Substitutions in a minibinder against a DUF3299 protein

The target is a DUF3299 domain-containing protein from Comamonadaceae.

Target sequence: MTISRRQALTLCAALAAGHAVPSLAAGPRTIGWDDLIPKAWNPWAEFSSGGVNLKTLSDEDPRARAALQRLRKIWDEAPVVTSLDGTVVRLPGYVVPLEQTAQGMRELLLVPHFGACIHTPPPPANQVVHVVLERPNKSLGTMDTIWVTGRLSAAHAVSTHAASGYRLAGTNVERYAAPRG

Starting minibinder: MRLLYTEVVKEPDFDEERWENVYYDYYDNGIYIAYDDDYNPIGAYRYDEDGNPVMVAYKERKRR

Structure prediction before any mutation:
Amino acid sequence: MTISRRQALTLCAALAAGHAVPSLAAGPRTIGWDDLIPKAWNPWAEFSSGGVNLKTLSDEDPRARAALQRLRKIWDEAPVVTSLDGTVVRLPGYVVPLEQTAQGMRELLLVPHFGACIHTPPPPANQVVHVVLERPNKSLGTMDTIWVTGRLSAAHAVSTHAASGYRLAGTNVERYAAPRG
Amino acid sequence: MRLLYTEVVKEPDFDEERWENVYYDYYDNGIYIAYDDDYNPIGAYRYDEDGNPVMVAYKERKRR
Repeated sequence: MTISRRQALTLCAALAAGHAVPSLAAGPRTIGWDDLIPKAWNPWAEFSSGGVNLKTLSDEDPRARAALQRLRKIWDEAPVVTSLDGTVVRLPGYVVPLEQTAQGMRELLLVPHFGACIHTPPPPANQVVHVVLERPNKSLGTMDTIWVTGRLSAAHAVSTHAASGYRLAGTNVERYAAPRG
Repeated sequence: MRLLYTEVVKEPDFDEERWENVYYDYYDNGIYIAYDDDYNPIGAYRYDEDGNPVMVAYKERKRR
């Protein structure tokens, strides 16, 4: 039995005073990767005050191997911020290609760190966004940094590269501008 | 194990909108270790038989 109702009480403290809140069509909400992490989620909760350190390799210590396996499962199952479901957002990240077509890249993972999913293991699923572009893009390559704008969904999926907790129906792509040089 | 070389990757911190460095030390046994901008170890990795990167050790970061 699952509950998938939008029971969220919309706390629009409406009504005041004859002043209408301007309900202007705001542009997409710009979000960051911290916004995708539920505030109560702690991936380290099962690892008391200490974790596996670099002097204890998993090849040589079954306890270290088991801890790393539990961590991987926790990360692949990472919860999402459900209040973001259905919102139009703008998110920056690195490109990990999933599907190239003759018309360009159609599907990709967006990730917060260089090399994630390719050179280093995948991040937690709430730090992996499966992007499906409305229009294939011919100018994107692996590990390019971009902004993607579109409708975000809470949708857990597994691809060949990673588990992702979010899907983004991308309507616009822009190159990420370096903060400063 | 013996260090072969270090690679530096410059990446943006998208939440703070600033550049950071990640350092990778590569060892002769196939292990490589990532470090953050303050040289704190992030994790140790190896490629498995299928060529996928896997974590072989990590250090829990303490936040104060």

Every structure and binding outcome here is computed rather than measured.

Under the first binder variant, Y24F+E60R, interaction with the target is predicted to be disfavoured. Without its hydroxyl, residue 24 still touches target T120 but leaves H119, while R60 rests against target W44 as the glutamate did. These small contact changes do not clearly explain the drop.

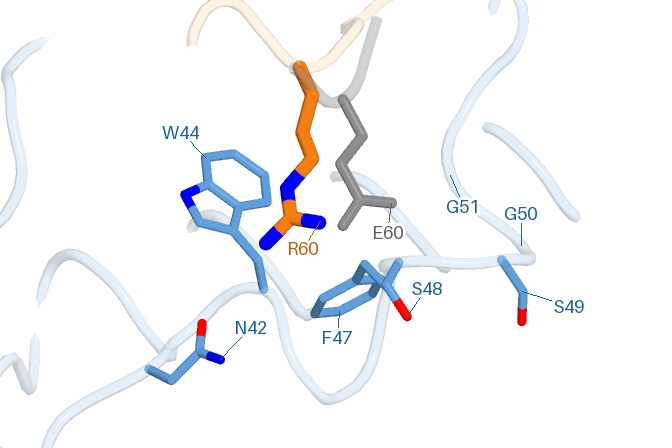
E60R near target W44 and F47, with the old side chain gray, the new one orange and target residues blue. Here and below, any dashes link polar atoms that lie close in one sampled model; only those that persist from model to model count as bonds in the text.

Swap in Y32T+Y47T and predicted binding ends up much weaker. Both tyrosines lie against target H119 and hydrogen bond to it, Y32 through the histidine's backbone. The variant has no reliable binding pose, plausibly because threonine is too short to replace either ring.

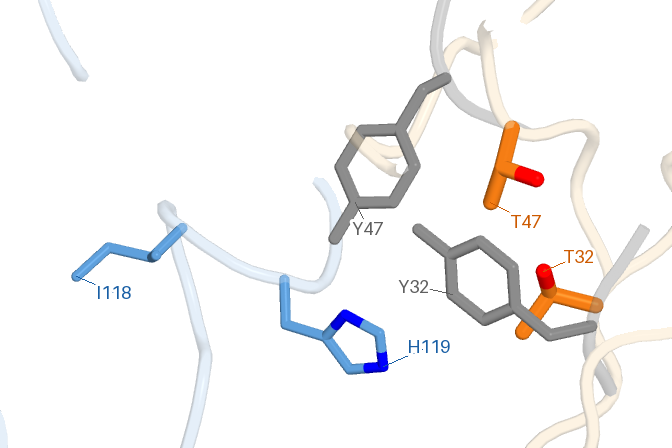
Y32T and Y47T overlaid on the earlier pose, beside target I118 and H119.

According to the prediction, V9Y+Y24H binds far worse than the starting design. V9 normally meets target F114, and Y24 meets target H119 and T120. Enlarging one and making the other more polar may disturb both patches, but the variant's placement is too uncertain to tell.

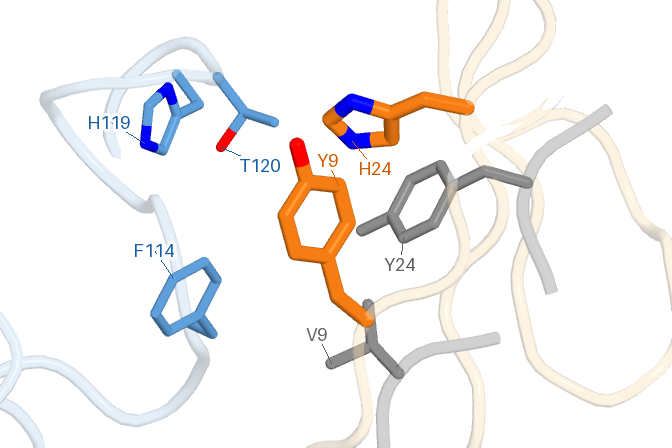
V9Y and Y24H with target F114, H119 and T120.

With V54F+Y58F+K59E, the modelled interaction is strongly disfavoured. Y58 sits among target W44, G51, L68 and L71, whereas V54 and K59 only graze the target. No dependable pose emerges, so the cause stays open.

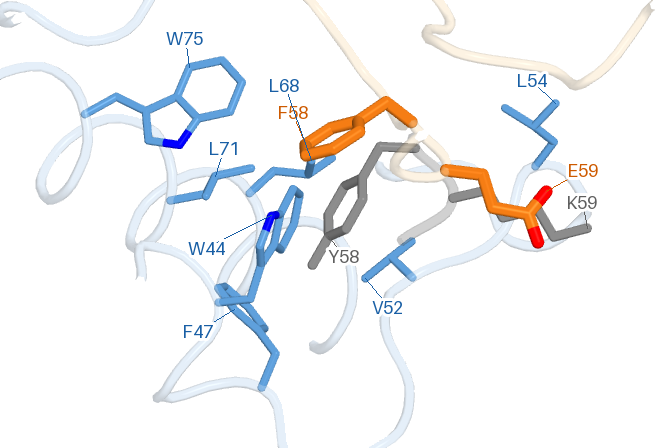
Y58F and K59E overlaid on the earlier pose, near target W44, V52, L68 and L71.

Swap in Y58I+K59Y and the design becomes a much stronger predicted binder. I58 nestles against target W44, L71 and W75, a greasy patch suited to a branched hydrocarbon. Residue 59 goes from brushing target V52 to brushing W44, and binder M55 trades target L68 for R72 and P121. Neither substitution can take sole credit, and both enter the working design.

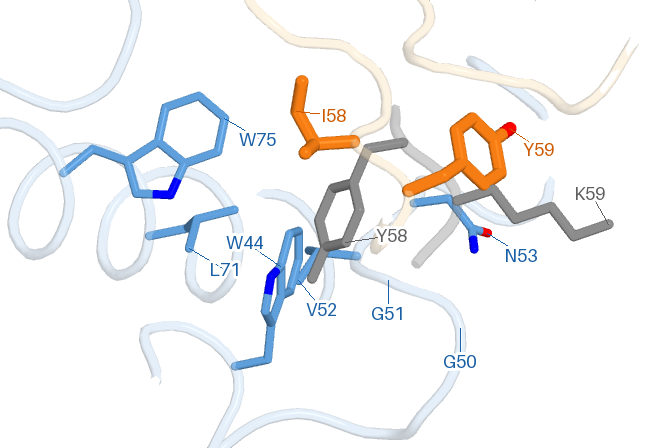
Y58I and K59Y with target W44, V52, L71 and W75.

The prediction has K10R+I58Y binding far worse than the working design. Neither side chain at position 10 steadily engages the target. The restored tyrosine keeps isoleucine's partners and adds a backbone hydrogen bond with target L54, so its own contacts do not explain the fall. Elsewhere, binder Y47 loses packing against target H119, and binder M55 shifts back to target L68.

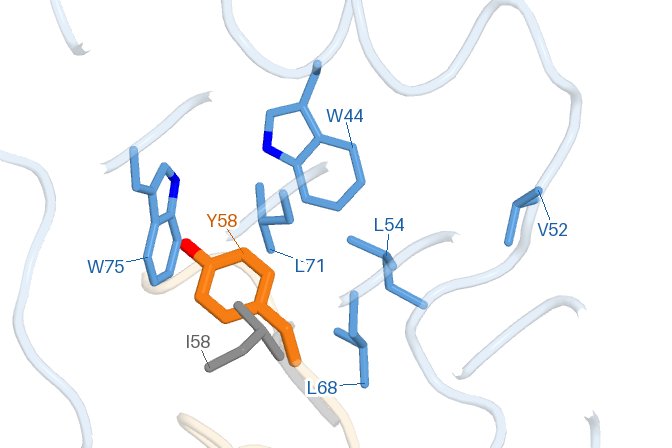
I58Y among target W44, L54, L71 and W75.

Under W19Y+A57I, binding is expected to be heavily disfavoured. W19 touches target A178 and P179 and hydrogen bonds to the latter's backbone, while tyrosine keeps only A178. I57 adds target L54 to its contact with L57. Losing the tryptophan's reach may outweigh that extra packing.

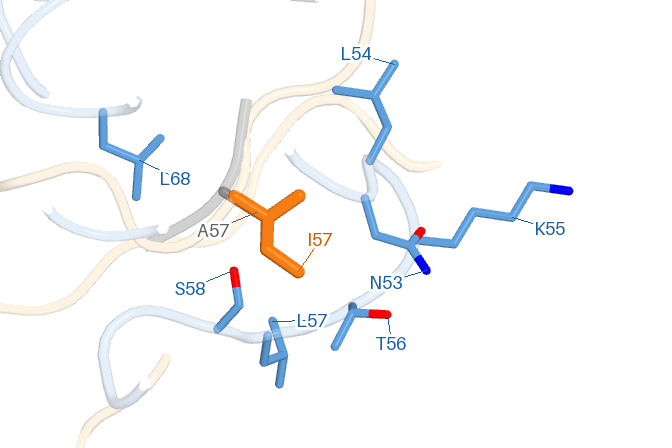
A57I beside target L54 and L57.

Introduce R46N+V56S and computed binding is much weaker, with no trustworthy pose. Neutral asparagine cannot reproduce the salt bridge from R46 to target D59, and polar serine is a poor stand-in for valine against target L57. Either loss could matter.

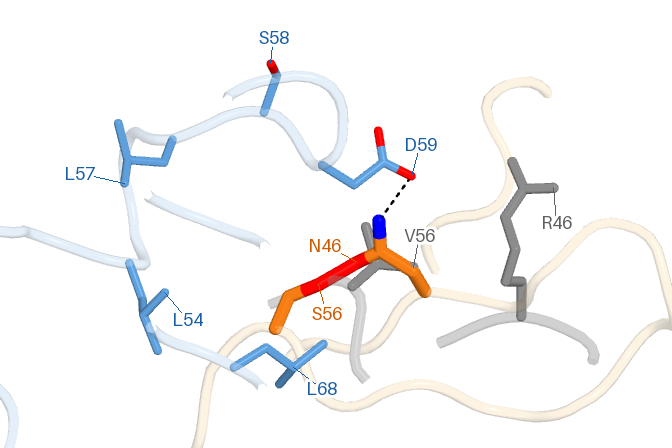
R46N and V56S near target L57, S58 and D59.

According to the prediction, V56L+I58L+Y59K+E60K binds far worse than the working design. L56 and K60 keep their target partners, L57 and W44, but L58 loses target L71 and K59 gives up a faint touch on target W44. Binder E11 also loses its hydrogen bond to target Y94, suggesting that the disturbance spreads.

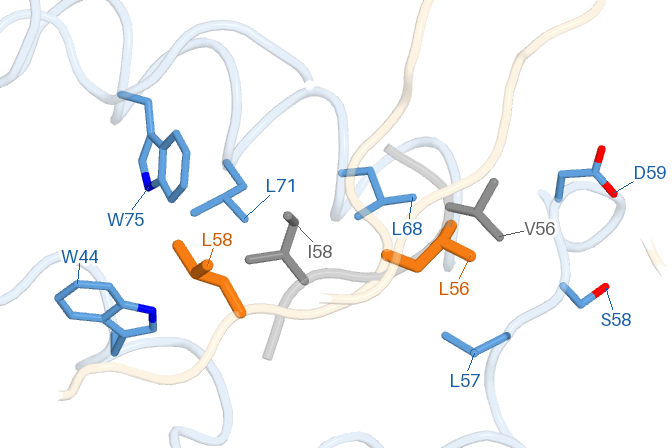
V56L and I58L with target W44, L57, L71 and W75.

With F14Y+D15N+R63E, the predicted interaction is disfavoured. F14 fills a pocket lined by target W33, P92, G93, Y94, P112, T145 and Y176. Tyrosine loses G93, Y94 and T145, perhaps because its hydroxyl fits poorly. N15 drops the aspartate's hydrogen bonds to the backbone of target W33 and D34, and E63 lets go of target I37.

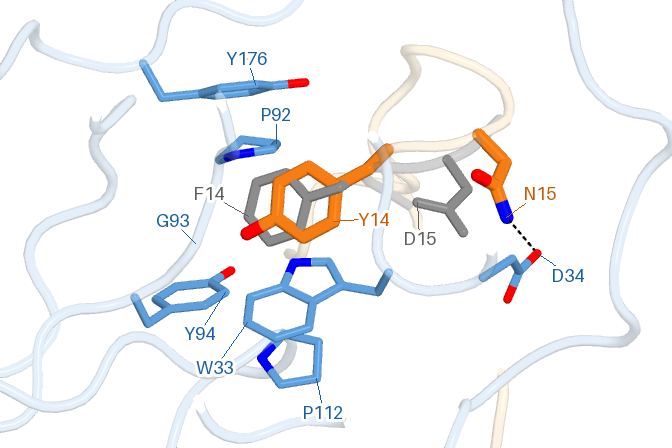
F14Y and D15N with target W33, D34, P92, Y94 and Y176.

Swap in V9I+I58Y and predicted binding is about level with the working design, which stays unchanged. I9 meets target F114 as valine did, and Y58 again keeps its hydrophobic neighbours while bonding to the backbone of target L54. Tyrosine can evidently be tolerated here, so isoleucine alone may not account for the earlier gain.

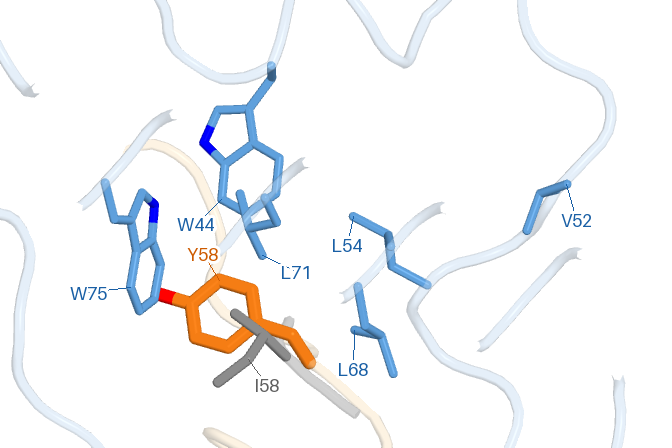
I58Y beside target W44, L54, L68 and W75.

The prediction puts E11H+V56Y+E60V far below the working design. E11 hydrogen bonds to target Y94 and the backbone of F114, while V56 and E60 lean on target L57 and W44, respectively. Lost bonds or crowding by tyrosine could be responsible, but the new contacts cannot be read reliably.

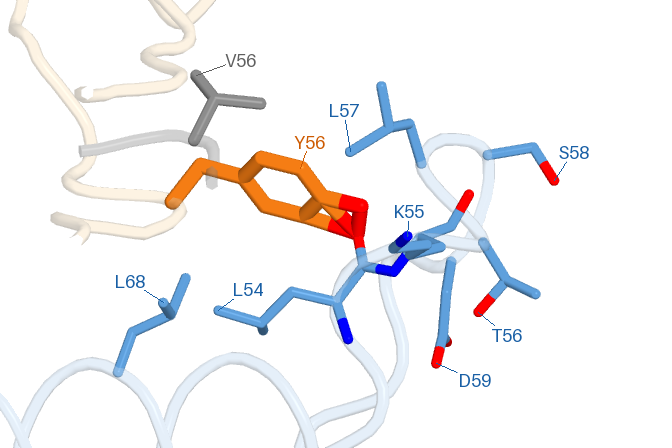
V56Y near target L54, L57 and D59.

Under E11Y+Y47P+M55E, the computed interaction is strongly disfavoured. Y11 touches target Y94 and F114 without the glutamate's hydrogen bonds. P47 abandons target H119, and proline may also distort its strand. E55 forms a salt bridge with target R72 but gives up methionine's contact with W75.

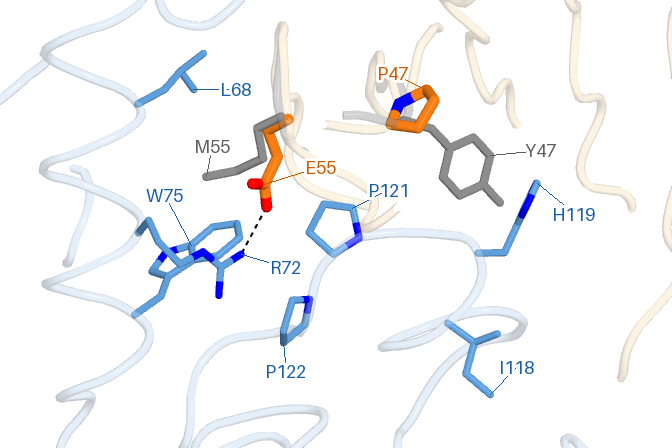
Y47P and M55E with target R72, W75, H119 and P121.

Put in F14Y+Y26L+V54K+E60L and the design is expected to bind much more weakly. Leucine cannot supply the hydrogen bond from Y26 to target H119, and the pocket-filling F14 again gains a hydroxyl. V54 and E60 had a light touch on target P121 and a contact with W44. Without a settled pose, these effects cannot be separated.

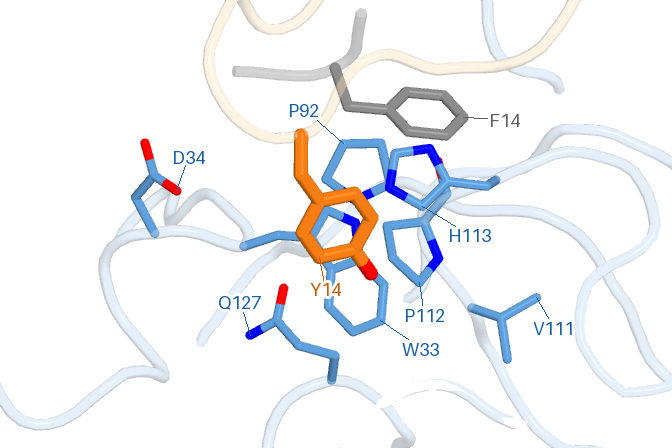
F14Y overlaid on the earlier pose, near target W33, P92 and P112.

By the prediction, F14Y+Y32N+V56Q+E60Y also binds far worse than the working design, and its position on the target is unresolved. Besides altering the pocket residue, it removes a ring that holds target H119, puts a polar group where valine met target L57, and enlarges a neighbour of target W44.

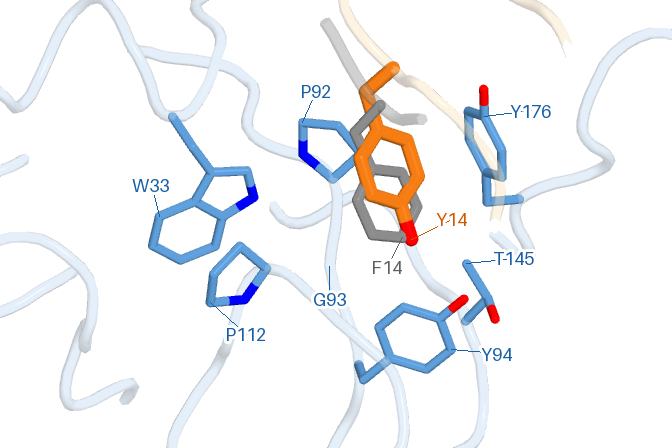
F14Y among target W33, P92, Y94, T145 and Y176.

With P12W+Y24F+K62R, interaction is predicted to be favoured, and all three substitutions join the working design. Proline touched only target Y176. W12 spreads across target Y176, A178 and P179, hydrogen bonds to Y176, and uses its own backbone to bond to target Y94. F24 contacts target T120 as well as H119, while position 62 remains unengaged. The broad indole ring is a plausible contributor, though it is not tested alone.

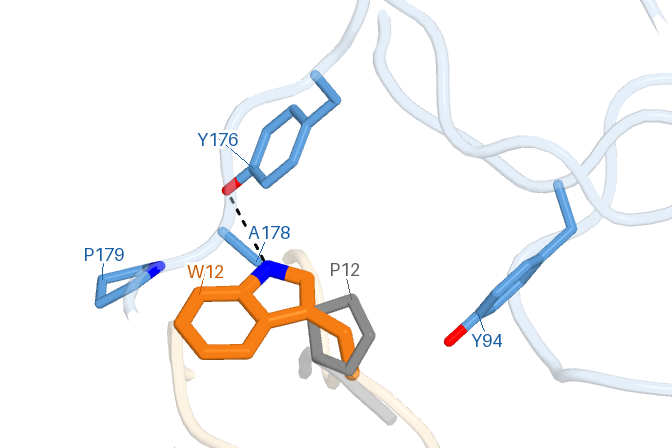
P12W with target Y94, Y176, A178 and P179.

Swap in N40E+M55L+E60K+R63K and the result is a stronger predicted binder, so all four carry forward. L55 keeps target W75 and exchanges R72 and P121 for the hydrophobic L68. K63 forms a salt bridge with target D34 and touches I37, where arginine had no lasting contact in the preceding working design. K60 releases target W44, which binder R61 picks up, and position 40 stays out of the interface.

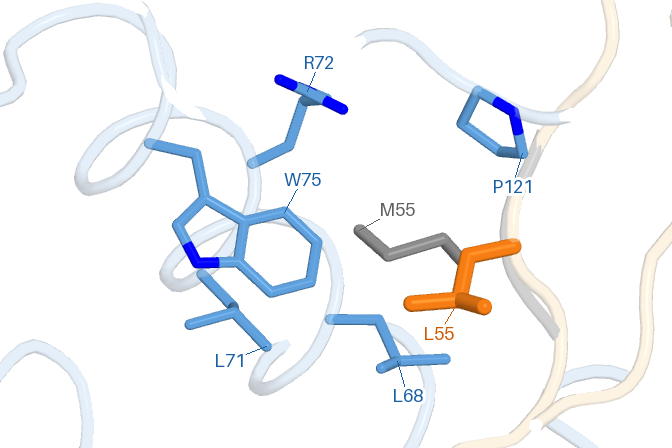
M55L with target L68, R72, W75 and P121.

According to the prediction, D15E+Y26A+Y47F+R64K binds worse than the working design, and the pose shifts. A26 and F47 lose their hydrogen bonds to target H119, and E15 bonds to the backbone of target W33 but no longer D34. K64 retains none of arginine's network, which includes a salt bridge with target D34 and hydrogen bonds to H113 and Q127.

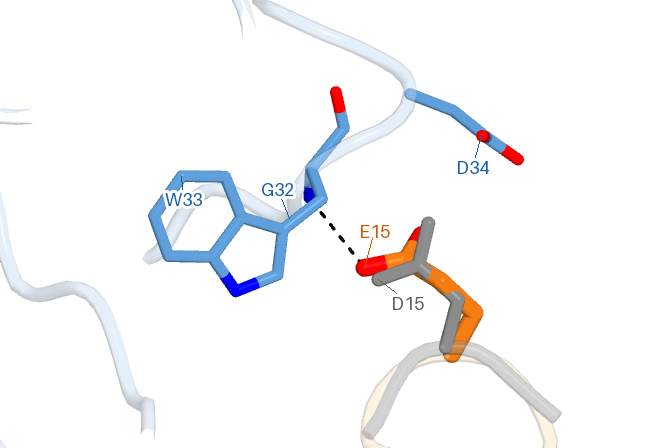
D15E beside target G32, W33 and D34.

The best design overall carries P12W+Y24F+N40E+M55L+Y58I+K59Y+E60K+K62R+R63K. It has a confidently modelled interface and is predicted to bind far better than the start.

Final sequence: MRLLYTEVVKEWDFDEERWENVYFDYYDNGIYIAYDDDYEPIGAYRYDEDGNPVLVAIYKRRKR

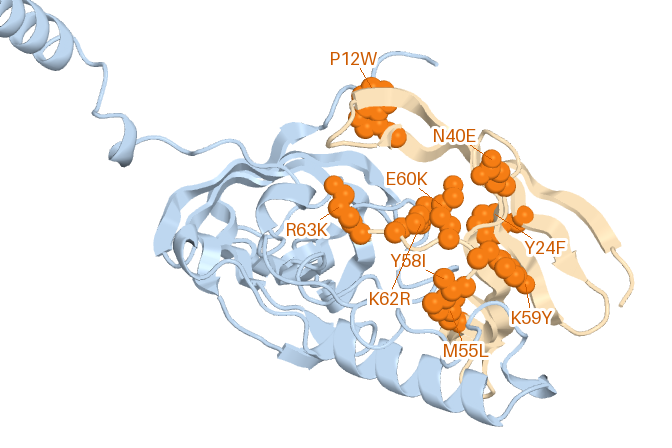
The final complex, with the target pale blue, the binder pale orange and side chains that differ from the start as orange spheres.

The predictions favour aromatic rings around the target loop from I118 to P121. Binder Y26, Y32 and Y47 hydrogen bond to target H119, with packing support from binder F24, Y45 and P53. Around target Y94, Y176 and P179, they favour large rings at binder W12, F14 and W19, with the acidic E11 and D15 making hydrogen bonds nearby.

The target's W44, L68 and W75 patch appears to suit hydrophobic residues such as binder L55 and I58, though tyrosine can also serve at 58. Binder V56 and A57 lie along target K55 to S58, and the positive K63 and R64 pair with target D34.

The predictions argue against removing the tyrosines around target H119, adding a hydroxyl to binder F14, or replacing binder E11, D15 or V56. Every variant that does so fares worse, although each carries other substitutions too, so these are patterns rather than isolated effects.